Side-chain changes in a nanobody designed against a bacterial Hsp20 protein

The target, a bacterial Hsp20/alpha crystallin family protein: MARREIEELYWVAGDLATLAGELAIRRPRLASSREWEPRVDLIEEAHRFLLKAELAGVRSEDLSLQYNPENHAVVLRGTRLDGFEDLDPTGVHQLEISAGEFSRSIRLPDASIDPSGIRAQFRNGMLFVMVPKMSRVKVTRTLALNPF

The starting nanobody: QVQLVESGGGVVQPGRSLRLSCAASGSTSSLGIMGWYRQAPGKQRELVASIYSGSGKTNYADSVKGRFTISRDNSKNTMYLQMNSLKPEDTAVYYCYAVNKNFGININGPNDIYWGQGTQVTVSS

The predicted pose of the binder on its target:
């Protein structure tokens, strides 16, 4: 059952019995599942930009990361699976975790960048993107950006 | 796929000029940025200049600003680097580079960038 169909069932079931008494009608919070946006931090340092994105539950093969020169932006796209495809639910009592397709475009502050030095790491549901500024290239050990 | 071929390198005296060319072939309509890196002996590769295909915006390293000019031929898939007031410190192998309009960033790995073969520039009396 697609997430959109589940959301529609929530709204309809308030006045009509749509499932044989197994759908519990409490007014739970409902997040949209069409497209969601990951939370993002963007930090500027003297020689680089650092982007951190919260992508818990996203597999790295389902994540697309791009730099768009025309918009001077880092673009995150992908899908977070929610696992509902294998379920046979008899009720939905709380549905807050956004799932499905996500997209976020993060415009960088004005500064020229060095594309050859862009690096990304995805660990424990956190994406780290290091974007070096255009300068005399001393490629710092961006892997040492493992702050924790 | 895109192929890049540099030309125009050589040996010149300090204060003189050179013009580098980078001819692009293949799927060139997909390119978003073109530019030049250089690598001097025993040093790491340095981004020198870049030009954005859509806006035409140009960018320069501080060490070459005011002396070097990057340009693109509107009718050709060729980019140029005009290098004026050359100094011994400009001695390096110069590499043309390019990336696509939606430059993919590889997770936990290096990115794909199109590189030329390099052309030697030597500034020496």
């Amino acid at each position: 059952m697609a997430r959109r169909e589940i959301e529609e069932l929530y709204w309809v079931a308030g006045d009509l019995a749509t499932l044989a008494g197994e759908l519990a009608i409490r007014r739970p919070r409902l997040a949209s599942s069409r497209e969601w946006e990951p939370r993002v931090d963007l930090i500027e340092e003297a020689h680089r930009f650092l982007l951190k994105a919260e992508l818990a539950g996203v597999r790295s093969e389902d994540l697309s990361l791009q730099y768009n020169p025309e918009n001077h932006a880092v673009v995150l796209r992908g899908t977070r699976l929610d696992g509902f495809e294998d379920l046979d639910p008899t009720g939905v009592h709380q549905l807050e975790i956004s799932a499905g397709e996500f997209s976020r475009s993060i415009r960088l502050p004005d500064a020229s960048i060095d594309p050859s030095g862009i690096r990304a790491q995805f660990r424990n549901g956190m994406l780290f993107v290091m974007v070096p500024k255009m300068s005399r290239v001393k490629v710092t050990r961006t892997l040492a950006l493992n702050p924790f | 796929q895109v192929q890049l071929v540099e030309s125009g390198g050589g040996v010149v005296q300090p204060g003189r000029s050179l013009r580098l060319s980078c001819a692009a072939s293949g799927s060139t309509s997909s390119l978003g940025i073109m530019g030049w890196y250089r690598q001097a002996p025993g040093k790491q590769r340095e981004l020198v200049a870049s030009i954005y295909s859509g806006s035409g915006k140009t960018n320069y390293a501080d060490s070459v600003k005011g002396r070097f000019t990057i340009s693109r031929d509107n009718s050709k898939n060729t980019m140029y680097l005009q290098m004026n007031s050359l100094k011994p410190e400009d001695t390096a192998v110069y590499y043309c580079y390019a990336v696509n309009k939606n430059f993919g960033i590889n997770i936990n790995g290096p990115n794909d960038i199109y590189w030329g073969q390099g052309t030697q520039v030597t500034v020496s009396s």

The site comprises target strand residues around Leu65 to Asn68 and Arg119 to Phe122, helical turns at Pro69, Glu70, Pro115 and Ser116, and loop residues including Ser112, Ile118 and Met134. Numbering is sequential along each chain, not an antibody scheme. All structures and binding effects here are computed rather than measured. Each variant is built on and compared with the incumbent, the best design so far. Changes are always in the binder.

We begin with S53G+I113R. Ser53 in CDR2 grazes target Glu70, and Ile113 in CDR3 rests on target Ser116. The calculation strongly disfavors the pair. No reliable binding geometry emerges, so there are no new contacts to explain the loss.

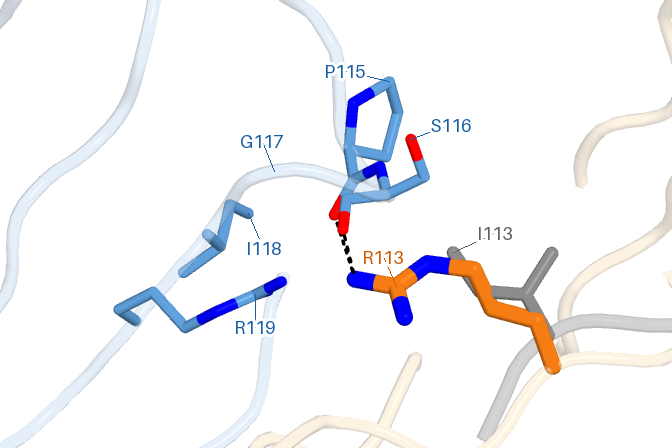
I113R near target Pro115, Ser116 and Ile118, with the old side chain gray, the new one orange and target residues blue. In every panel, a dashed line is a polar contact in that particular model; the discussion ignores those that don't recur across predictions.

Y52H+I105V replaces Tyr52, which lies against target Pro69, and CDR3's Ile105, which pairs its backbone with target Leu65 and contacts Gln66 and Ile118. This is predicted to destabilize the complex severely. The model cannot place the binder with confidence; both side chains shrink, so lost packing is one possible cause.

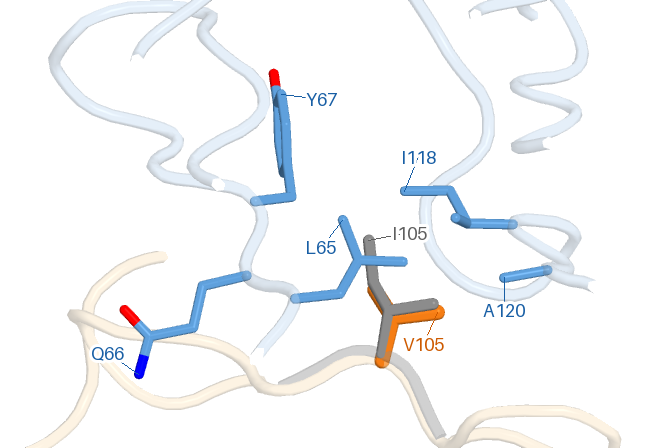
I105V beside target Leu65, Gln66 and Ile118.

In N59V+N100F, CDR2's Asn59 hydrogen-bonds to target Ser112 and touches Met134, while CDR3's Asn100 skims target Pro69. Predicted stability is about unchanged. Val59 keeps the packing without the hydrogen bond, suggesting that bond is dispensable, and Phe100 finds no lasting partner.

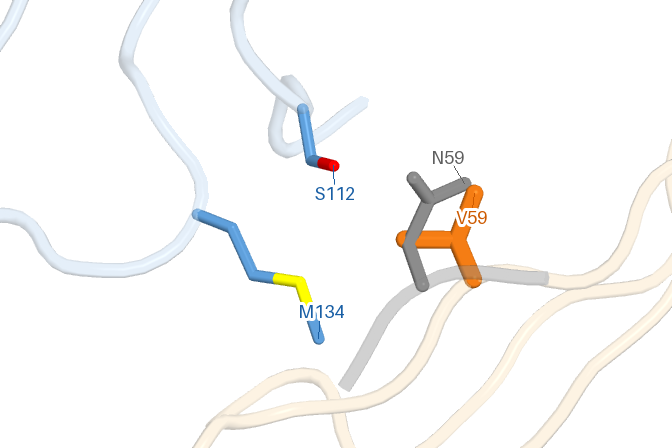
N59V with target Ser112 and Met134.

G104K+N106K puts lysines on either side of Ile105, where Gly104 brushes target Leu65 and Gln66, and Asn106 brushes target Ala120. The calculation favors this variant, and it becomes the incumbent. The contacts do not explain why: both lysines stay peripheral, while binder Asn59 loses target Met134 and binder Asn108 loses its bond to the target Phe122 backbone.

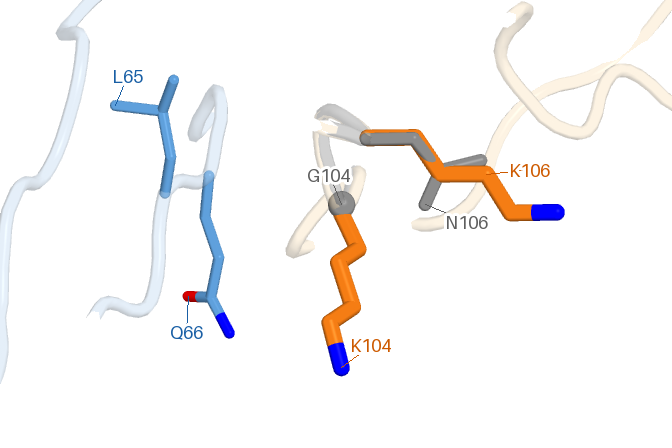
G104K+N106K, with target Leu65 and Gln66.

Next comes G54S+N108D. Gly54 is in light contact with target Glu70, and Asn108 shares a backbone hydrogen bond with target Ala120. The pair is predicted to stabilize the complex and is carried forward. Asp108 keeps that bond and adds a salt bridge to target Arg123, while Ser54 only grazes Glu70. The charge pairing is a plausible reason, though the two changes are not separated.

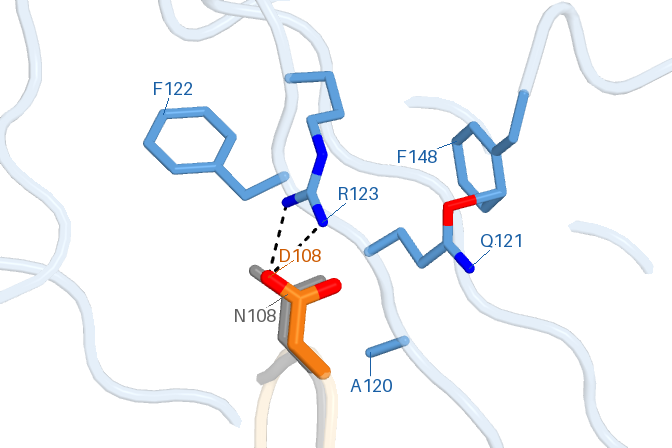
N108D near target Ala120, Phe122 and Arg123.

N111I+I113P alters CDR3's Asn111, hydrogen-bonded to the backbone of target Ile118, and Ile113, now against target Pro115 and Ser116. A large destabilization is predicted. Ile111 contacts Ser116 and Ile118 but its side chain cannot hydrogen-bond, Pro113 hardly reaches Ser116, and binder Asp108 loses its salt bridge. Lost polar contacts or proline's backbone constraint could be responsible.

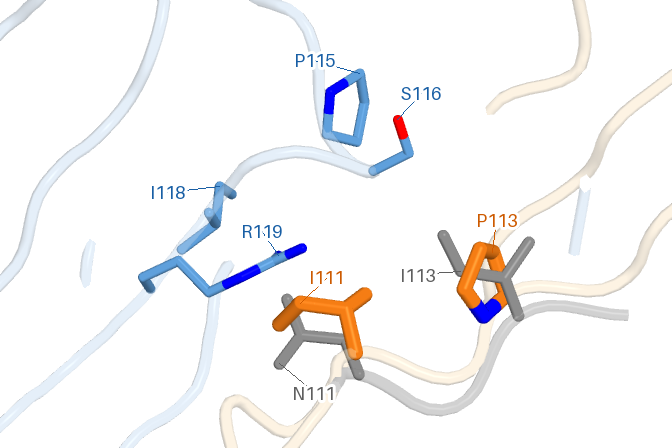
N111I+I113P near target Pro115, Ser116 and Ile118.

K106A+D108N removes a lysine that skims target Ala120 and the aspartate paired with target Arg123. The calculation disfavors it. Ala106 remains marginal, and Asn108 keeps the Ala120 bond but trades the salt bridge for a bond to the target Phe122 backbone. Binder Ile107 also leaves target Gln121. This fits a preference for acid at 108, although K106A may contribute.

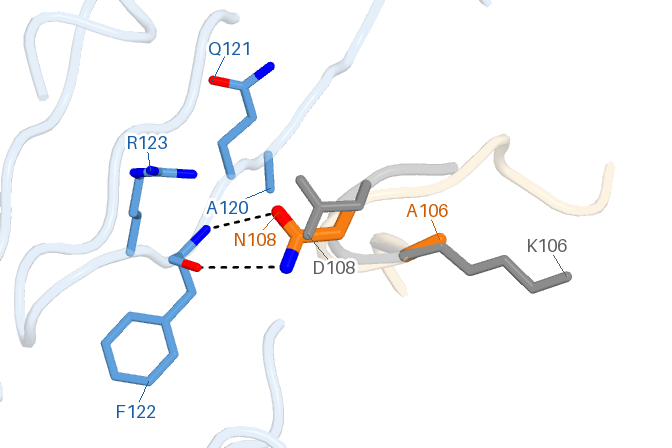
D108N+K106A near target Ala120, Phe122 and Arg123.

In N102L+F103M, Asn102 lightly touches target Gln66 to Asn68, while Phe103 pairs its backbone with target Tyr67 and contacts that residue, Pro115 and Ile118. The calculation is essentially indifferent, so the incumbent stays. Met103 keeps all but Ile118, Leu102 settles against Asn68, and binder Asn111 gains contacts with Pro115 and Ile118. These gains may offset the missing ring.

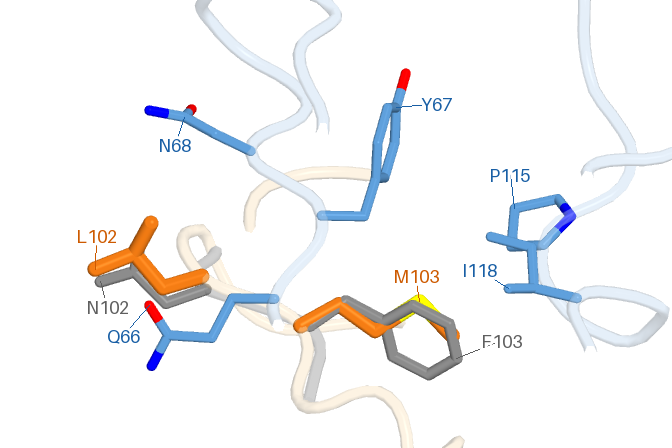
F103M+N102L among target Tyr67, Asn68, Pro115 and Ile118.

S53I+K104F replaces Ser53, now without a steady target contact, and Lys104, which brushes target Leu65 and Gln66. The complex is predicted to be destabilized. Ile53 finds no partner, Phe104 lies against Gln66, and binder Ile105 loses target Tyr67. The new hydrophobic groups may be too exposed to help.

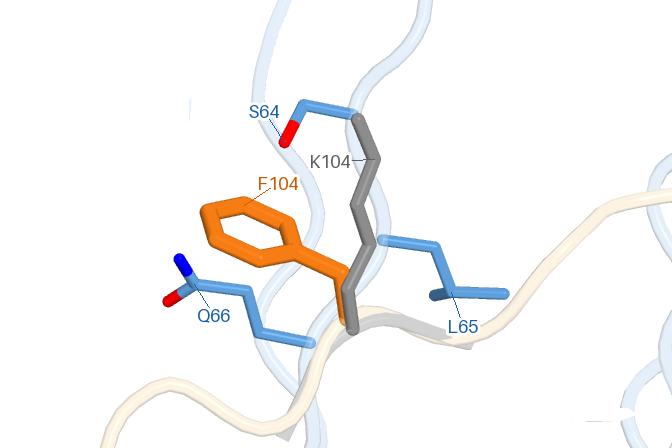
K104F beside target Ser64, Leu65 and Gln66.

V99I+N100D changes two CDR3 residues at the margin, Val99 just reaching target Pro115 and Asn100 just reaching target Pro69. Favored by the calculation, this becomes the incumbent. Ile99 now packs against Pro115, while Asp100 stays marginal. Isoleucine's extra carbon may fill a small gap beside the proline ring, though the added charge could also matter.

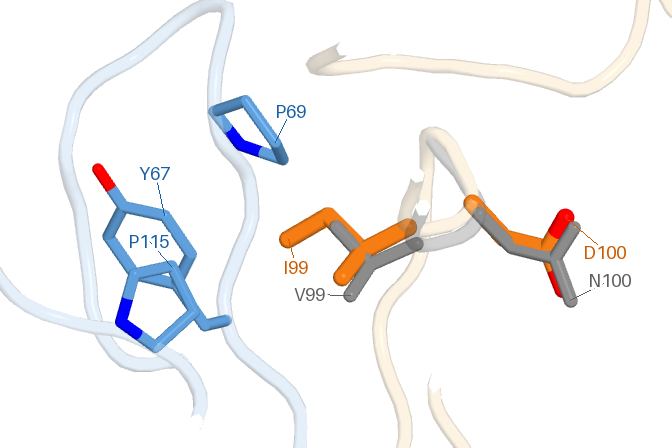
V99I+N100D with target Tyr67, Pro69 and Pro115.

N59L+I105T revisits Asn59, at target Ser112 and Met134, and Ile105, nestled among target Leu65, Gln66, Tyr67 and Ile118. The calculation heavily disfavors it. The binder shifts, leaving Leu59 with only glancing contacts and pulling binder Ile33 off target Pro69. Thr105 keeps its backbone bond and reaches target Arg119, but loses Gln66 and Tyr67. A small polar side chain probably suits this largely hydrophobic spot poorly.

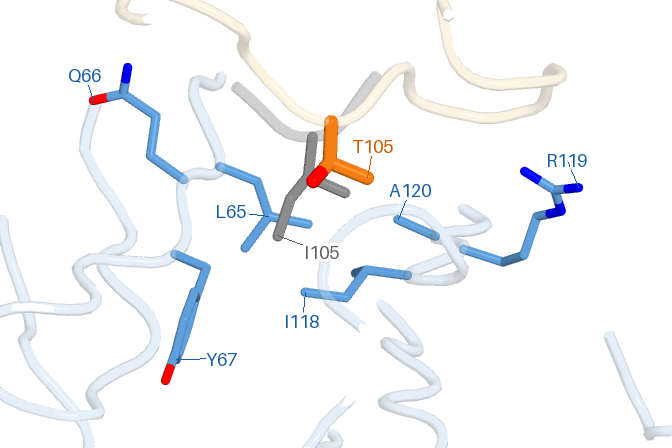
I105T among target Leu65, Tyr67, Ile118 and Arg119.

I105T+I113F combines the same change to Ile105 with replacement of Ile113, which sits on target Ser116. It is predicted to destabilize the complex greatly. Phe113 adds target Pro115, but Thr105 again loses Gln66 and Tyr67, and binder Phe103 loses both its backbone bond and its packing with Tyr67. Every replacement of Ile105 has accompanied a large loss, which implicates this position without isolating it.

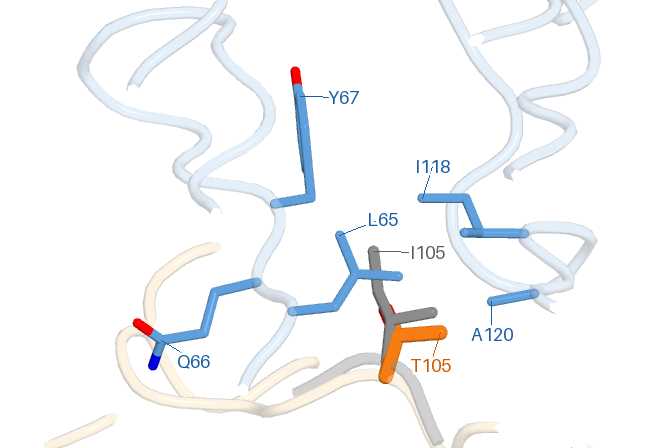
I105T with target Leu65, Gln66, Tyr67 and Ile118.

For S54E+F103L, the old Ser54 lies against target Glu70, and Phe103 spans target Tyr67 and Ile118. The result is strongly disfavored by the calculation. Glu54 gains a backbone hydrogen bond to Glu70 but brings two negative charges together, while Leu103 keeps Tyr67 and loses Ile118. Since Met103 also lost Ile118 at no net cost, repulsion is a reasonable suspect, though leucine's shape may matter too.

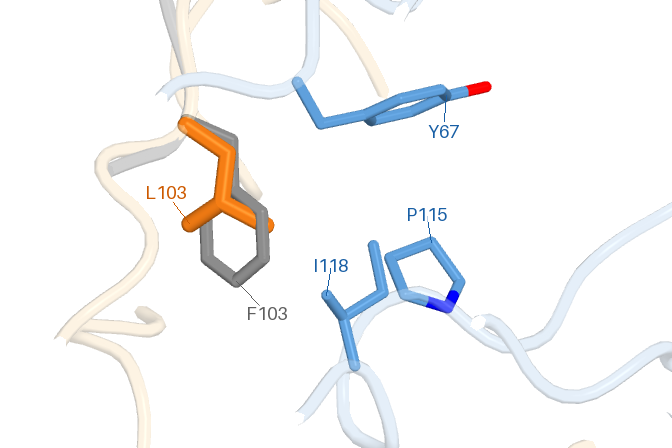
F103L near target Tyr67, Pro115 and Ile118.

Y52T+Y97G removes two binder rings: Tyr52 hydrogen-bonds to target Tyr67 and covers Pro69, and Tyr97 grazes target Pro115. Predicted stability hardly moves, and the incumbent stands. Thr52 makes only faint contact, Gly97 has no steady partner, and binder Tyr37 loses its hydrogen bonds to target Ser116. New bonds from binder Ser54 and Ser55 to target Glu70 may compensate.

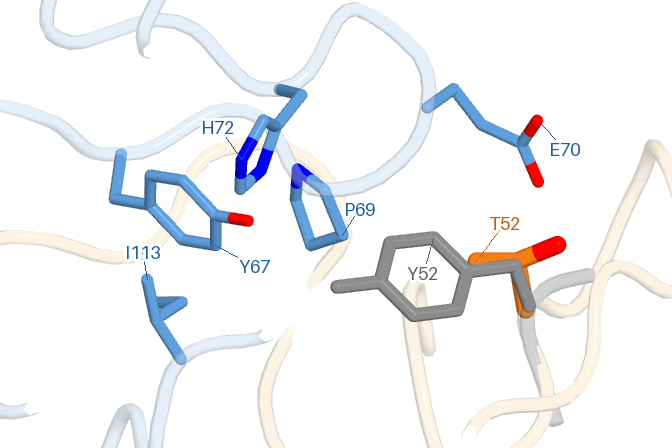
Y52T near target Tyr67, Pro69 and Glu70.

S54T+K104W enlarges Ser54, against target Glu70, and Lys104, at the edge of target Leu65 and Gln66. The calculation disfavors this by a wide margin. Thr54 keeps Glu70, Trp104 leans on Gln66, and binder Ile107 gains target Leu63, so the contacts do not account for the loss. It does echo the variant carrying Phe104, hinting that aromatics are unwelcome there.

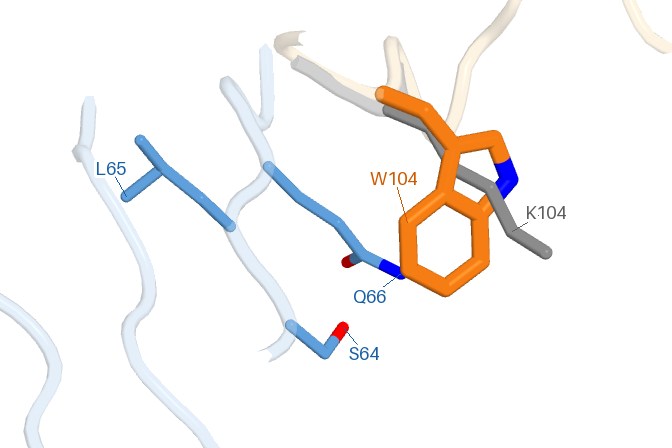
K104W beside target Ser64, Leu65 and Gln66.

I99N+N111Y replaces Ile99, against target Pro115, and Asn111, bonded to the target Ile118 backbone. The prediction is a destabilized complex. Asn99 leaves Pro115, and Tyr111 contacts Pro115 and Ile118 without the hydrogen bond. Binder Lys101 gains a salt bridge to target Glu70, but binder Phe103 comes away from target Tyr67. The bulky tyrosine may be crowding it.

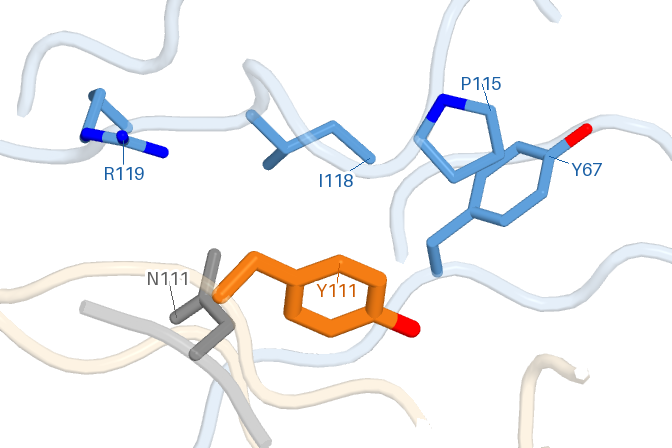
N111Y among target Tyr67, Pro115 and Ile118.

The best design overall carries G54S+V99I+N100D+G104K+N106K+N108D and is strongly favored over the start by the calculation, with a confidently modelled interface: QVQLVESGGGVVQPGRSLRLSCAASGSTSSLGIMGWYRQAPGKQRELVASIYSSSGKTNYADSVKGRFTISRDNSKNTMYLQMNSLKPEDTAVYYCYAIDKNFKIKIDGPNDIYWGQGTQVTVSS

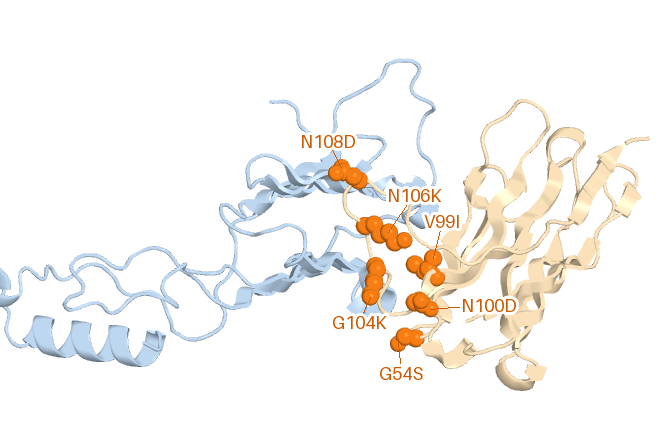
The whole final complex, with the target pale blue, the binder pale orange and side chains that differ from the start as orange spheres.

The predictions favor a CDR3 whose backbone pairs with target Tyr67, Leu65 and Ala120 through binder positions 103, 105 and 108. They favor isoleucine at 105, a large hydrophobe at 103 (phenylalanine, or perhaps methionine), isoleucine at 99 against target Pro115, and asparagine at 111 for the target Ile118 backbone. Aspartate appears to suit 108, although its salt bridge to target Arg123 is not a steady feature of the final model. Binder Tyr37, Leu47, Ile113 and Trp115 together cover target Asp114, Ser116 and Met134, while binder Ile107 meets target Phe122. Positions 52 and 59 tolerate some substitutions.

The calculation argues against smaller or polar residues at 105, aromatics in place of Lys104, glutamate at 54 facing target Glu70, and replacing binder Asn111 or Ile113. Because all changes came in pairs, each of these preferences is an inference.